User: The target is an ArsR/SmtB family transcription factor from Anthocerotibacteraceae.

Target sequence: MEKRMKQLPDQVLDRVADYFKVLSEPTRLRLLHLLHERERSVGELVEATSTSQANVSKHLKVMLNAALVARRPEGTSAIYSVADETVFRLCNSVCERIADRIENEAEQFRAVSFVDSN

Starting minibinder: NRRERRRRRIRAVLDYLRENFPDLYEELYDLLYGEEVEFDDEEIEIDIKDAVNYHLKDKYPDDFDYAIGLLR

Predicted starting complex, target first:
Amino acid sequence: MEKRMKQLPDQVLDRVADYFKVLSEPTRLRLLHLLHERERSVGELVEATSTSQANVSKHLKVMLNAALVARRPEGTSAIYSVADETVFRLCNSVCERIADRIENEAEQFRAVSFVDSN
Amino acid sequence: NRRERRRRRIRAVLDYLRENFPDLYEELYDLLYGEEVEFDDEEIEIDIKDAVNYHLKDKYPDDFDYAIGLLR
């Protein structure tokens, strides 16, 4: 009797793909990294990222829609915070894998000689 | 109704910014009504407040107070 493989529903694949699309933008990764340190206003995020206020607001909206961040009012400002800690474990795993690849490539170059040096 | 009053307040503050801070108005308008993301009227108010906090509060405090007052 053969074990039947479980299929992933298309709607699950779409939701997973959408999650990764949100993470595929370096500015959004930088914003998430800053928000991991502490919650911040738009102004604080603009100062830390050297991009326009409008661009920061746009990226925050994308992440709000994906439930990666949350916001609350504080006076006339909105304060943004991390709502999904899973993103950081994922990014750490990716960074570790990239580092492993770079180290293996460096060892390959060290292991060869273009010319003999006696 | 509350939705129409909110839309009138949004229009009033955007008109003020268009007249007094046209570069800010153009950038903000492109954010709010551009094609990349959609904002509802409550979110538009939040983004306007974030923009005037960043651009006006320190340099143009009277204009900041006026713009915030239009949203009340």
């Amino acid at each position: 009797m053969e074990k039947r493989m479980k299929q992933l529903p298309d709607q699950v694949l779409d939701r997973v793909a959408d999650y990764f699309k949100v993470l595929s933008e370096p500015t959004r990764l930088r914003l998430l990294h800053l928000l991991h340190e502490r919650e911040r206003s738009v102004g604080e995020l603009v100062e830390a990222t050297s991009t326009s206020q409008a661009n920061v607001s746009k990226h925050l909206k994308v992440m709000l829609n994906a439930a990666l961040v949350a916001r609350r009012p504080e006076g006339t400002s909105a304060i943004y915070s991390v709502a999904d800690e899973t993103v950081f474990r994922l990014c750490n795993s990716v960074c570790e894998r990239i580092a492993d690849r770079i180290e293996n490539e460096a060892e390959q170059f060290r292991a060869v000689s273009f010319v003999d040096s006696n | 109704n509350r939705r129409e009053r909110r839309r009138r307040r949004i229009r009033a503050v955007l008109d003020y910014l268009r007249e007094n801070f046209p570069d800010l108005y153009e950038e903000l308008y492109d954010l709010l009504y551009g094609e990349e993301v959609e904002f509802d009227d409550e979110e538009i108010e939040i983004d306007i407040k974030d923009a005037v906090n960043y651009h006006l509060k320190d340099k143009y405090p009277d204009d900041f107070d006026y713009a915030i007052g239009l949203l009340r």

Reply: All structures and binding effects described here are predicted, not measured.

User: Does changing the binder's Tyr60 to His leave the target bound more firmly?

Reply: No, about as firmly, by prediction. Neither side chain makes steady contact with the target from this loop. The starting design remains the incumbent, the best so far.

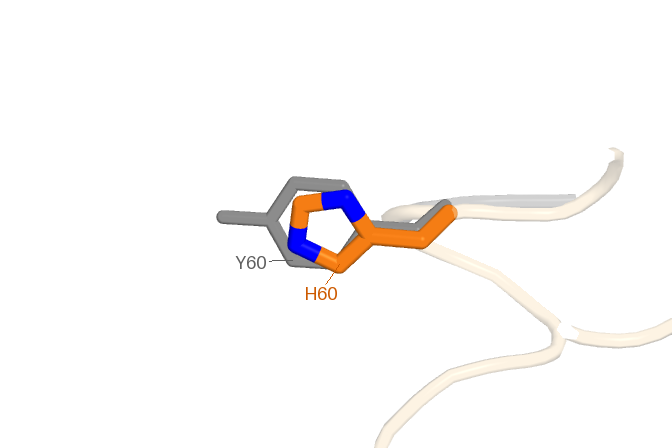
Tyr60 to His, with no target residue close enough to draw; close-ups show old side chains gray, new ones orange and target residues blue. In every panel, a dashed line is a polar contact in that particular model; the text goes by what most predictions agree on, which may be fewer bonds.

User: Imagine a variant differing from the incumbent only by Leu31 to Met. How would its affinity compare?

Reply: Predicted affinity is lower. Leu31, in the binder's second helix, packs against the target's Ala54 and Lys58. With Met, no reliable binding pose emerges. Both are hydrophobic, so leucine's compact, branched shape may be what matters.

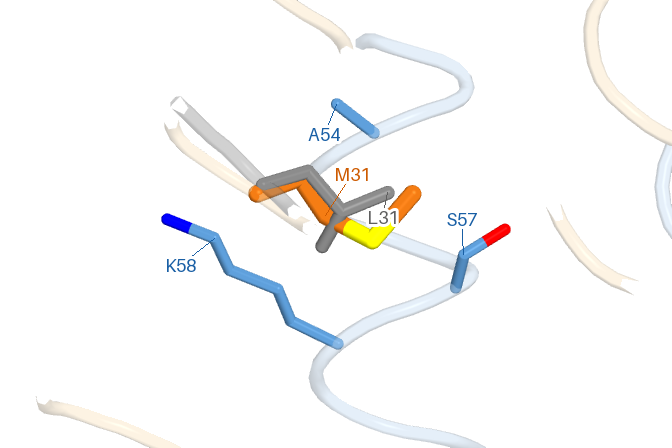
Leu31 to Met, with target Ala54, Ser57 and Lys58.

User: Does the binder bind better with Ile44 to Arg?

Reply: Yes, it is predicted to, and this variant becomes the incumbent. Neither residue at this third-helix position steadily touches the target, and the binder's Glu43 loses its salt bridge to target Arg71, so the contacts do not explain the gain.

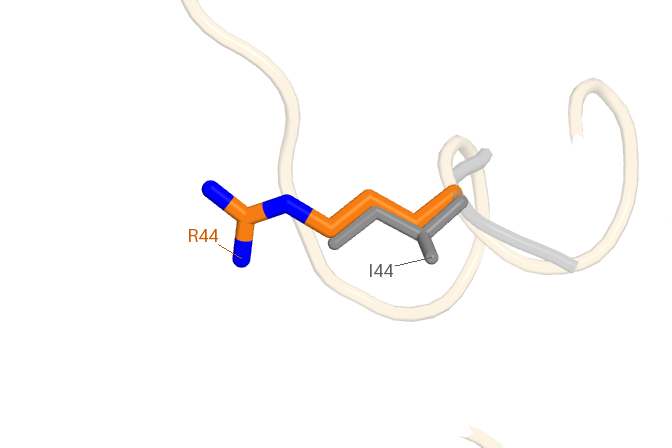
Ile44 to Arg, with no target residue close enough to draw.

User: I'm curious whether Ile46 to Gln gives a firmer hold than the incumbent's.

Reply: No, a far weaker one is predicted. Ile46, in the third helix, rests against target Arg71, and the Gln variant has no dependable pose. Arginine's hydrocarbon stem offers a nonpolar surface, which probably suits isoleucine better than a polar amide.

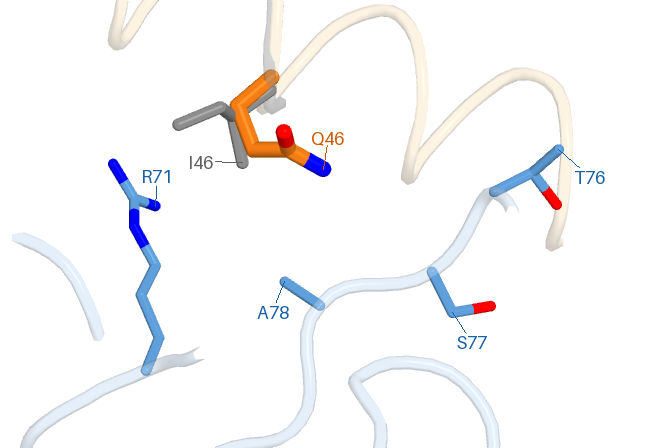
Ile46 to Gln, overlaid on the incumbent's pose, with target Arg71, Thr76, Ser77 and Ala78.

User: How would affinity compare with Asn53 to Thr?

Reply: It is computed to be lower. The binder's Asn53, also in the third helix, hydrogen-bonds to target Thr76 and Ser77, while Thr keeps only the Thr76 bond. The pose shifts, and the binder's Asp50, His55 and Ile68 lose their respective contacts with target Val42, Gln53 and Thr76. The shorter side chain may be unable to span both partners.

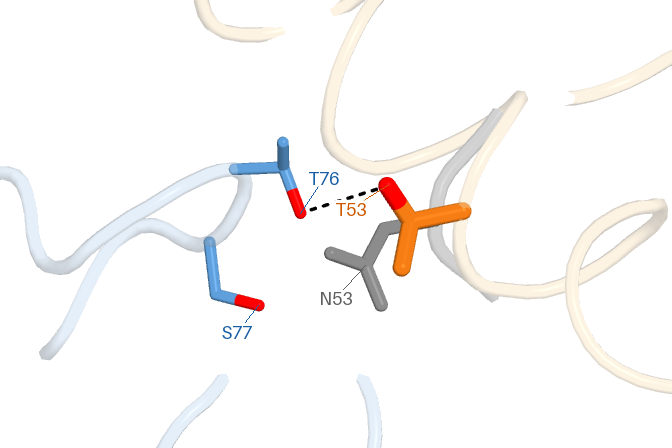
Asn53 to Thr, with target Thr76 and Ser77.

User: Is binding better with Phe64 to Leu?

Reply: No, the prediction is worse. Phe64, in the fourth helix, packs against target Thr76, whereas the smaller Leu apparently falls short. The binder's Asn53 also trades its bond to target Ser77 for one to the Thr76 backbone.

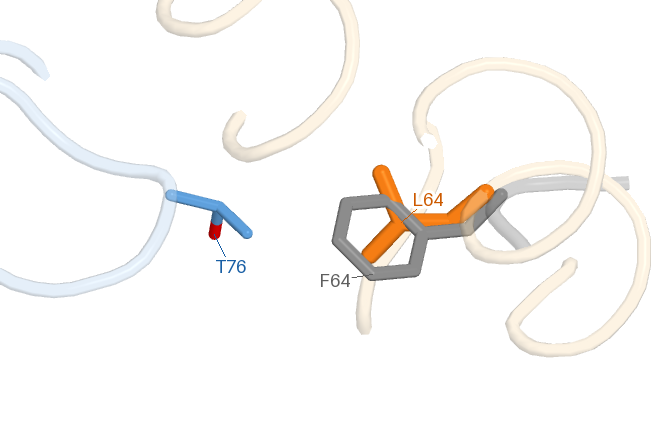
Phe64 to Leu, with target Thr76.

User: Does Leu31 to Phe hold the target more firmly?

Reply: No, far less firmly in the prediction. In the incumbent, Leu31 sits against target Ala54, Ser57 and Lys58, but the Phe variant cannot be placed with confidence. Taken with the Met result, this suggests a close fit that accommodates neither a longer chain nor a bulky ring.

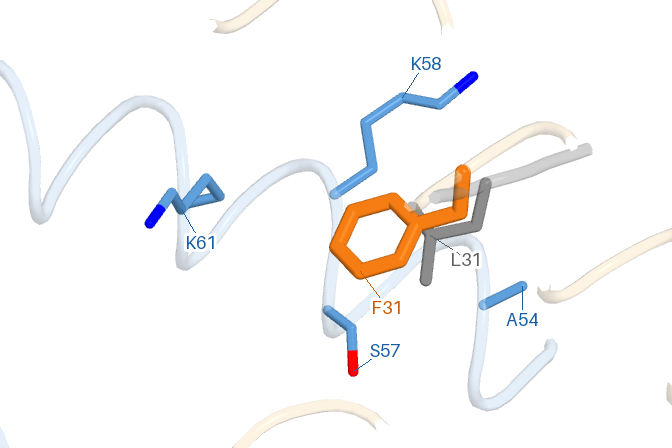
Leu31 to Phe, with target Ala54, Ser57, Lys58 and Lys61.

User: Suppose the only difference is Phe39 to Leu. What happens to affinity?

Reply: Expected affinity falls sharply. Phe39, in the loop before the third helix, lies against target Lys61, and Leu leaves the binding pose uncertain. An aromatic face can cover a lysine's stem and attract its charge, which may be why a smaller aliphatic group is a poor replacement.

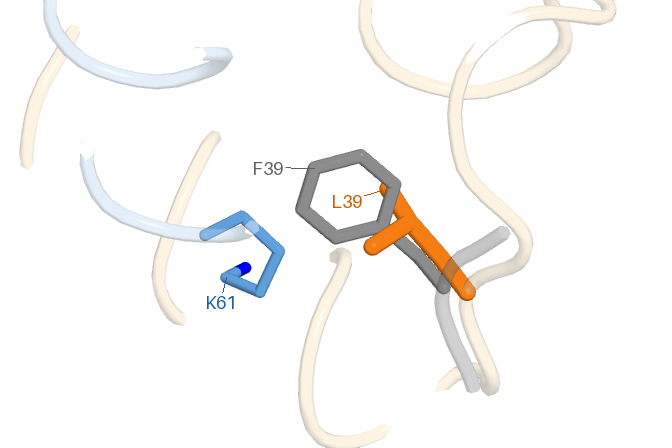
Phe39 to Leu, with target Lys61.

User: Does Glu43 to Gln improve binding?

Reply: No, predicted binding is much worse. Glu43, in the third helix, forms a salt bridge with target Lys61, while Gln only grazes target Leu64, Asn65 and Arg71. Lys61 picks up a salt bridge from the binder's Asp47 and a hydrogen bond from its Leu31 backbone, but the binder's Val37 leaves target Lys58. Since Gln is nearly the same size as Glu, the missing charge is the likely cause.

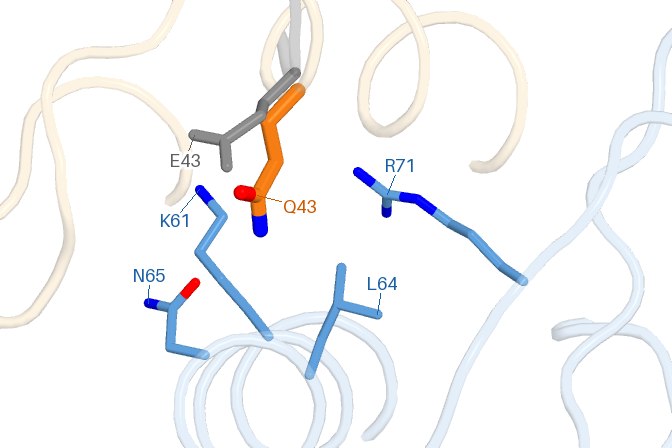
Glu43 to Gln, with target Lys61, Leu64, Asn65 and Arg71.

User: I wonder whether Val37 to Met tightens the hold.

Reply: No, it loosens the modelled hold. The loop residue Val37 touches target Lys58 and Lys61, but Met touches only Lys61. The binder's Glu36 stops packing on Lys58, and its Asp47 replaces Glu43 as the salt-bridge partner of Lys61. The longer side chain may unsettle the loop.

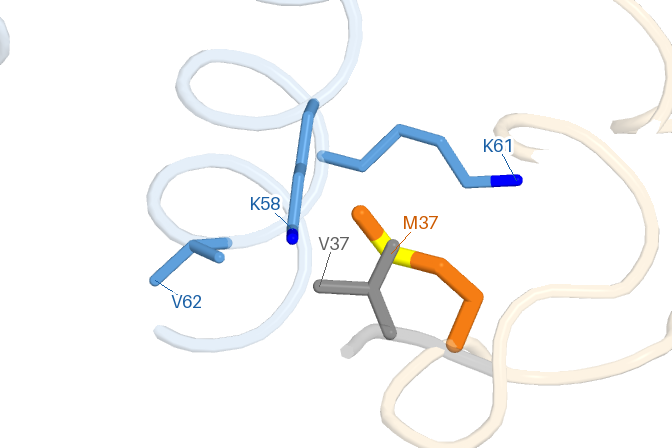
Val37 to Met, with target Lys58, Lys61 and Val62.

User: Imagine Tyr60 to His on the present incumbent, which carries Arg44. How does affinity compare?

Reply: Predicted affinity is higher, making this the new incumbent. Position 60 still has no steady contact with the target, so the interface does not explain why a previously neutral substitution now helps.

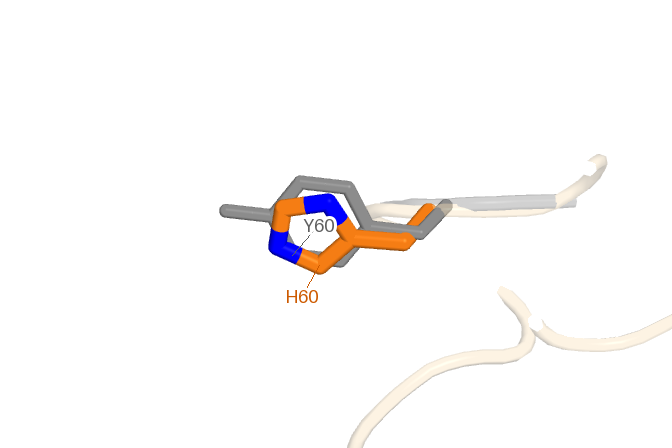
Tyr60 to His in the Arg44 background, with no target residue close enough to draw.

User: Does the binder do better with Glu35 to Ser?

Reply: Yes, better binding is predicted, and Ser35 joins Arg44 and His60 in the incumbent. Glu35 has no steady target contact and Ser only brushes target Lys61, but the neighboring contacts rearrange. The binder's Glu36 and Val37 let go of target Lys58, giving up a salt bridge from Glu36. In exchange, Val37 reaches target Asn65, Phe39 reaches target Leu64, and the Leu31 backbone hydrogen-bonds to Lys61. A small residue may let this loop settle farther along the target helix.

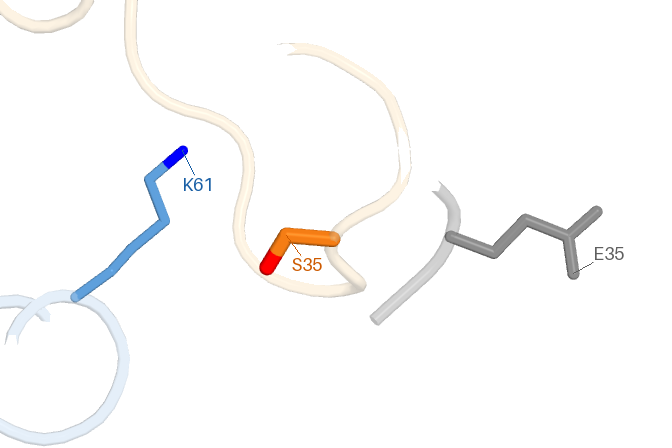
Glu35 to Ser, with target Lys61.

User: Is the target bound more firmly with Asp30 to Asn?

Reply: No, less firmly, as modelled. Asp30, in the second helix, forms a salt bridge with target Lys58, while neutral Asn makes no lasting contact, suggesting that the charge matters. The binder's Leu31 also loses target Ser57 and Lys61, and its Val37 loses Asn65. Renewed links from binder Glu43 to Lys61 and binder Asn53 to Ser77 evidently do not compensate.

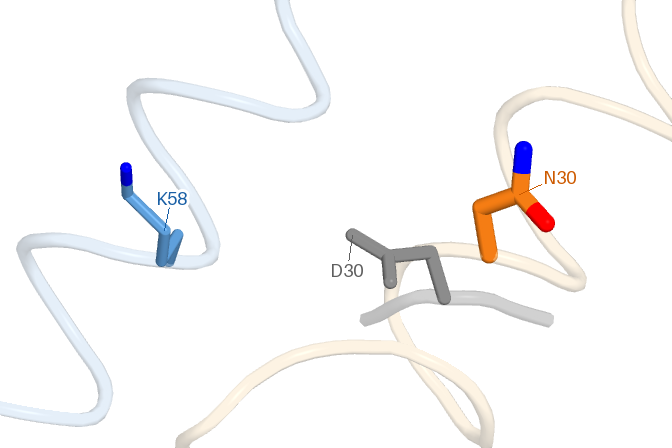
Asp30 to Asn, with target Lys58.

User: How would a variant with Glu27 to Asp compare in affinity?

Reply: It comes out lower in the prediction. Both residues pack against target Ala54 from the second helix. Elsewhere, the binder's Asp50 loses its hydrogen bond to target Tyr80, while its Asn53 gains one to Ser77. With the charge unchanged, length or aspartate's weaker preference for helices could be responsible, though the contacts leave this open.

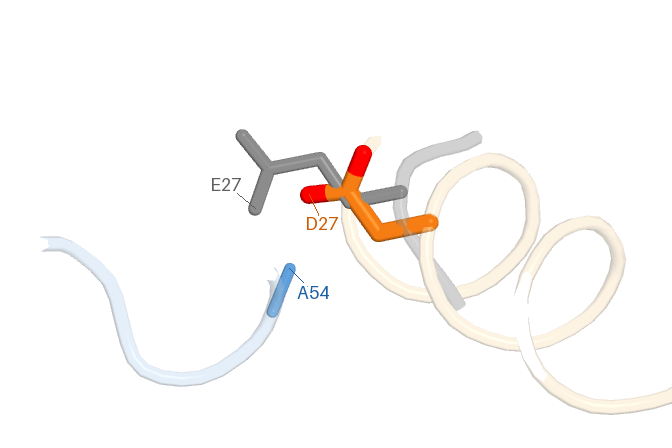
Glu27 to Asp, with target Ala54.

User: Is binding better with Asp47 to Val?

Reply: No, it is predicted to be about the same, so the incumbent keeps Asp47. This third-helix residue forms a salt bridge with target Arg71, whereas Val just skims target Ser57. The binder's Leu31 gains target Ala54 but loses Ser57 and Lys61, and its Val37 loses Asn65. Meanwhile its Glu43 packs and pairs with Lys61, perhaps offsetting the losses.

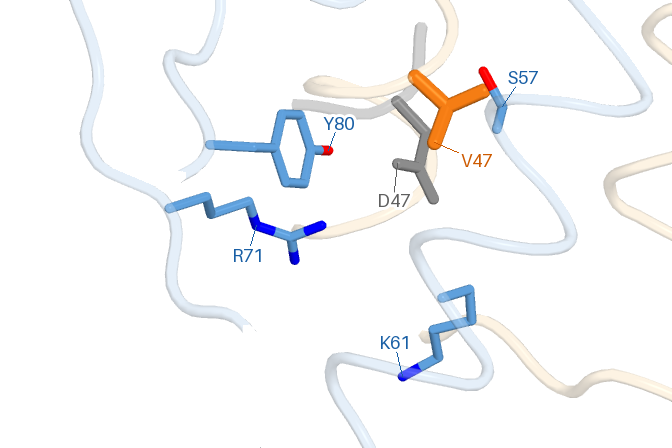
Asp47 to Val, with target Ser57, Lys61, Arg71 and Tyr80.

User: Does Asn1 to Ser give a firmer grip?

Reply: No, the computed grip is much the same, and the substitution is not kept. Neither residue engages the target from the binder's N-terminus.

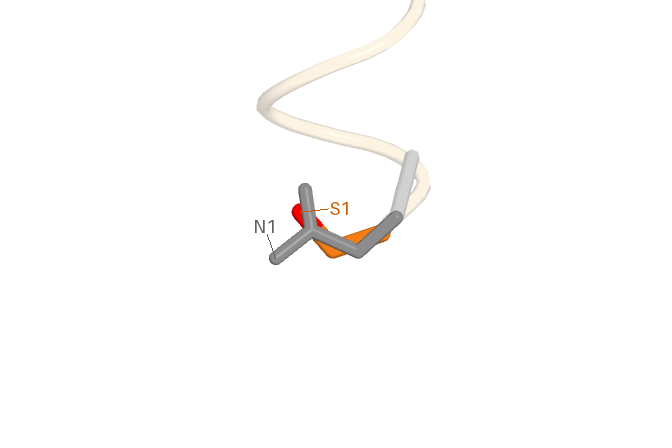
Asn1 to Ser, with no target residue close enough to draw.

User: Picture the incumbent with only Ile46 to Asp. Where does affinity stand?

Reply: Far lower, by prediction. Ile46 packs against target Arg71, and with Asp no trustworthy pose appears. An acid might seem a natural partner for arginine, but the Asp and Gln results both suggest that this position needs nonpolar packing.

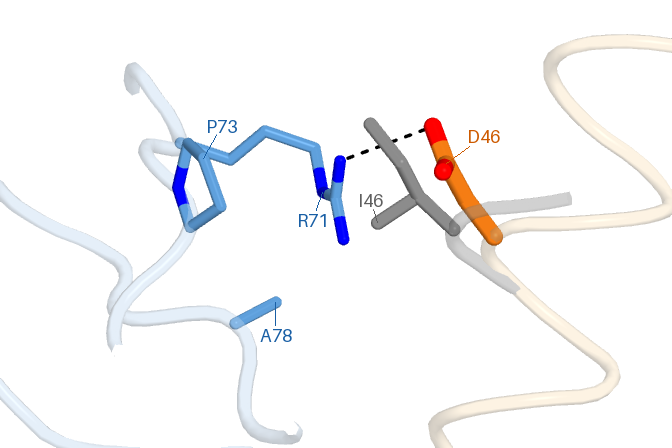
Ile46 to Asp, with target Arg71, Pro73 and Ala78.

User: Does Arg2 to Glu make for better binding?

Reply: No, predicted binding is about the same, and the incumbent stands. Neither side chain steadily contacts the target from the first helix, which probably explains why reversing the charge matters so little.

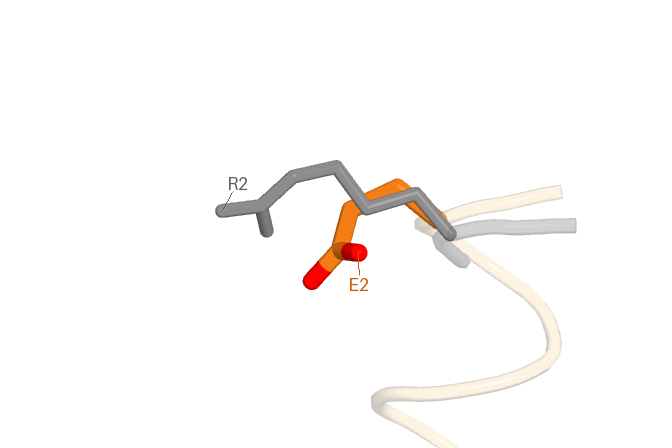
Arg2 to Glu, with no target residue close enough to draw.

User: I'm curious whether Asp50 to Glu binds the target more firmly.

Reply: No, less firmly, according to the prediction. Asp50, in the third helix, packs against target Val42 and hydrogen-bonds to target Tyr80 and the Ala78 backbone. Glu keeps the Val42 and Ala78 contacts but loses Tyr80. Target Lys61 exchanges packing with binder Val37 for Leu31, and binder Lys49 and Asn53 settle against target Thr76. The extra methylene probably carries the carboxylate out of position for making both hydrogen bonds.

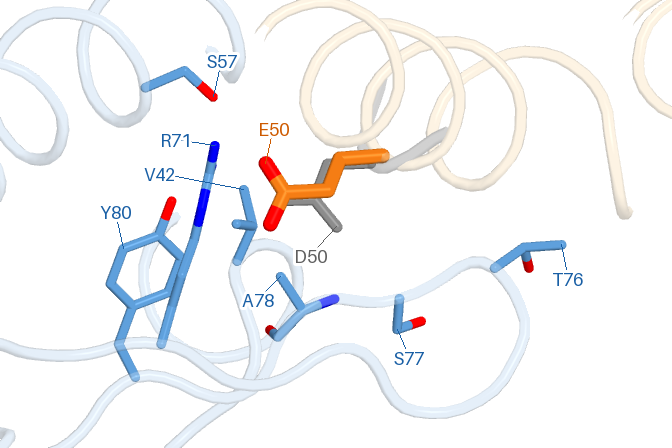
Asp50 to Glu, with target Val42, Ser57, Arg71, Thr76, Ser77, Ala78 and Tyr80.

User: Which design is best overall, and what does this target want from a binder?

Reply: The best combines Ile44 to Arg, Tyr60 to His and Glu35 to Ser. It is predicted to bind far better than the starting design, with a confidently modelled interface.

Final sequence: NRRERRRRRIRAVLDYLRENFPDLYEELYDLLYGSEVEFDDEEREIDIKDAVNYHLKDKHPDDFDYAIGLLR

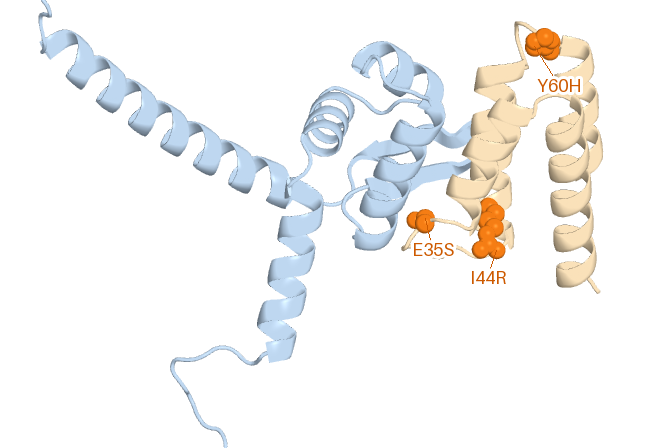
The whole final complex, with the target pale blue, the binder pale orange and side chains that differ from the start as orange spheres.

The predictions favor closely fitted nonpolar side chains along the target's Ala54 to Asn65 helix: leucine at binder position 31, valine at 37 and phenylalanine at 39, lying largely against Lys58 and Lys61. On the neighboring target strands and loop, they favor isoleucine at binder position 46 against Arg71 and phenylalanine at 64 against Thr76.

Around that packing, they favor acids at binder positions 30 and 43, which in the final design pair with target Lys58 and Arg71. The acid at 47 appears replaceable. Length matters too, with Glu preferred at binder position 27, Asp at 50 for target Ala78 and Tyr80, and Asn at 53 for target Thr76. The binder's Tyr54, His55 and Ile68 also contact the target, but no variant tests them.

The predictions argue against polar residues at binder position 46, reshaping the hydrophobic anchors, and neutralizing Asp30 or Glu43. All three retained substitutions lie at positions with little or no target contact, so the favored approach is to preserve the anchors and vary the residues around them.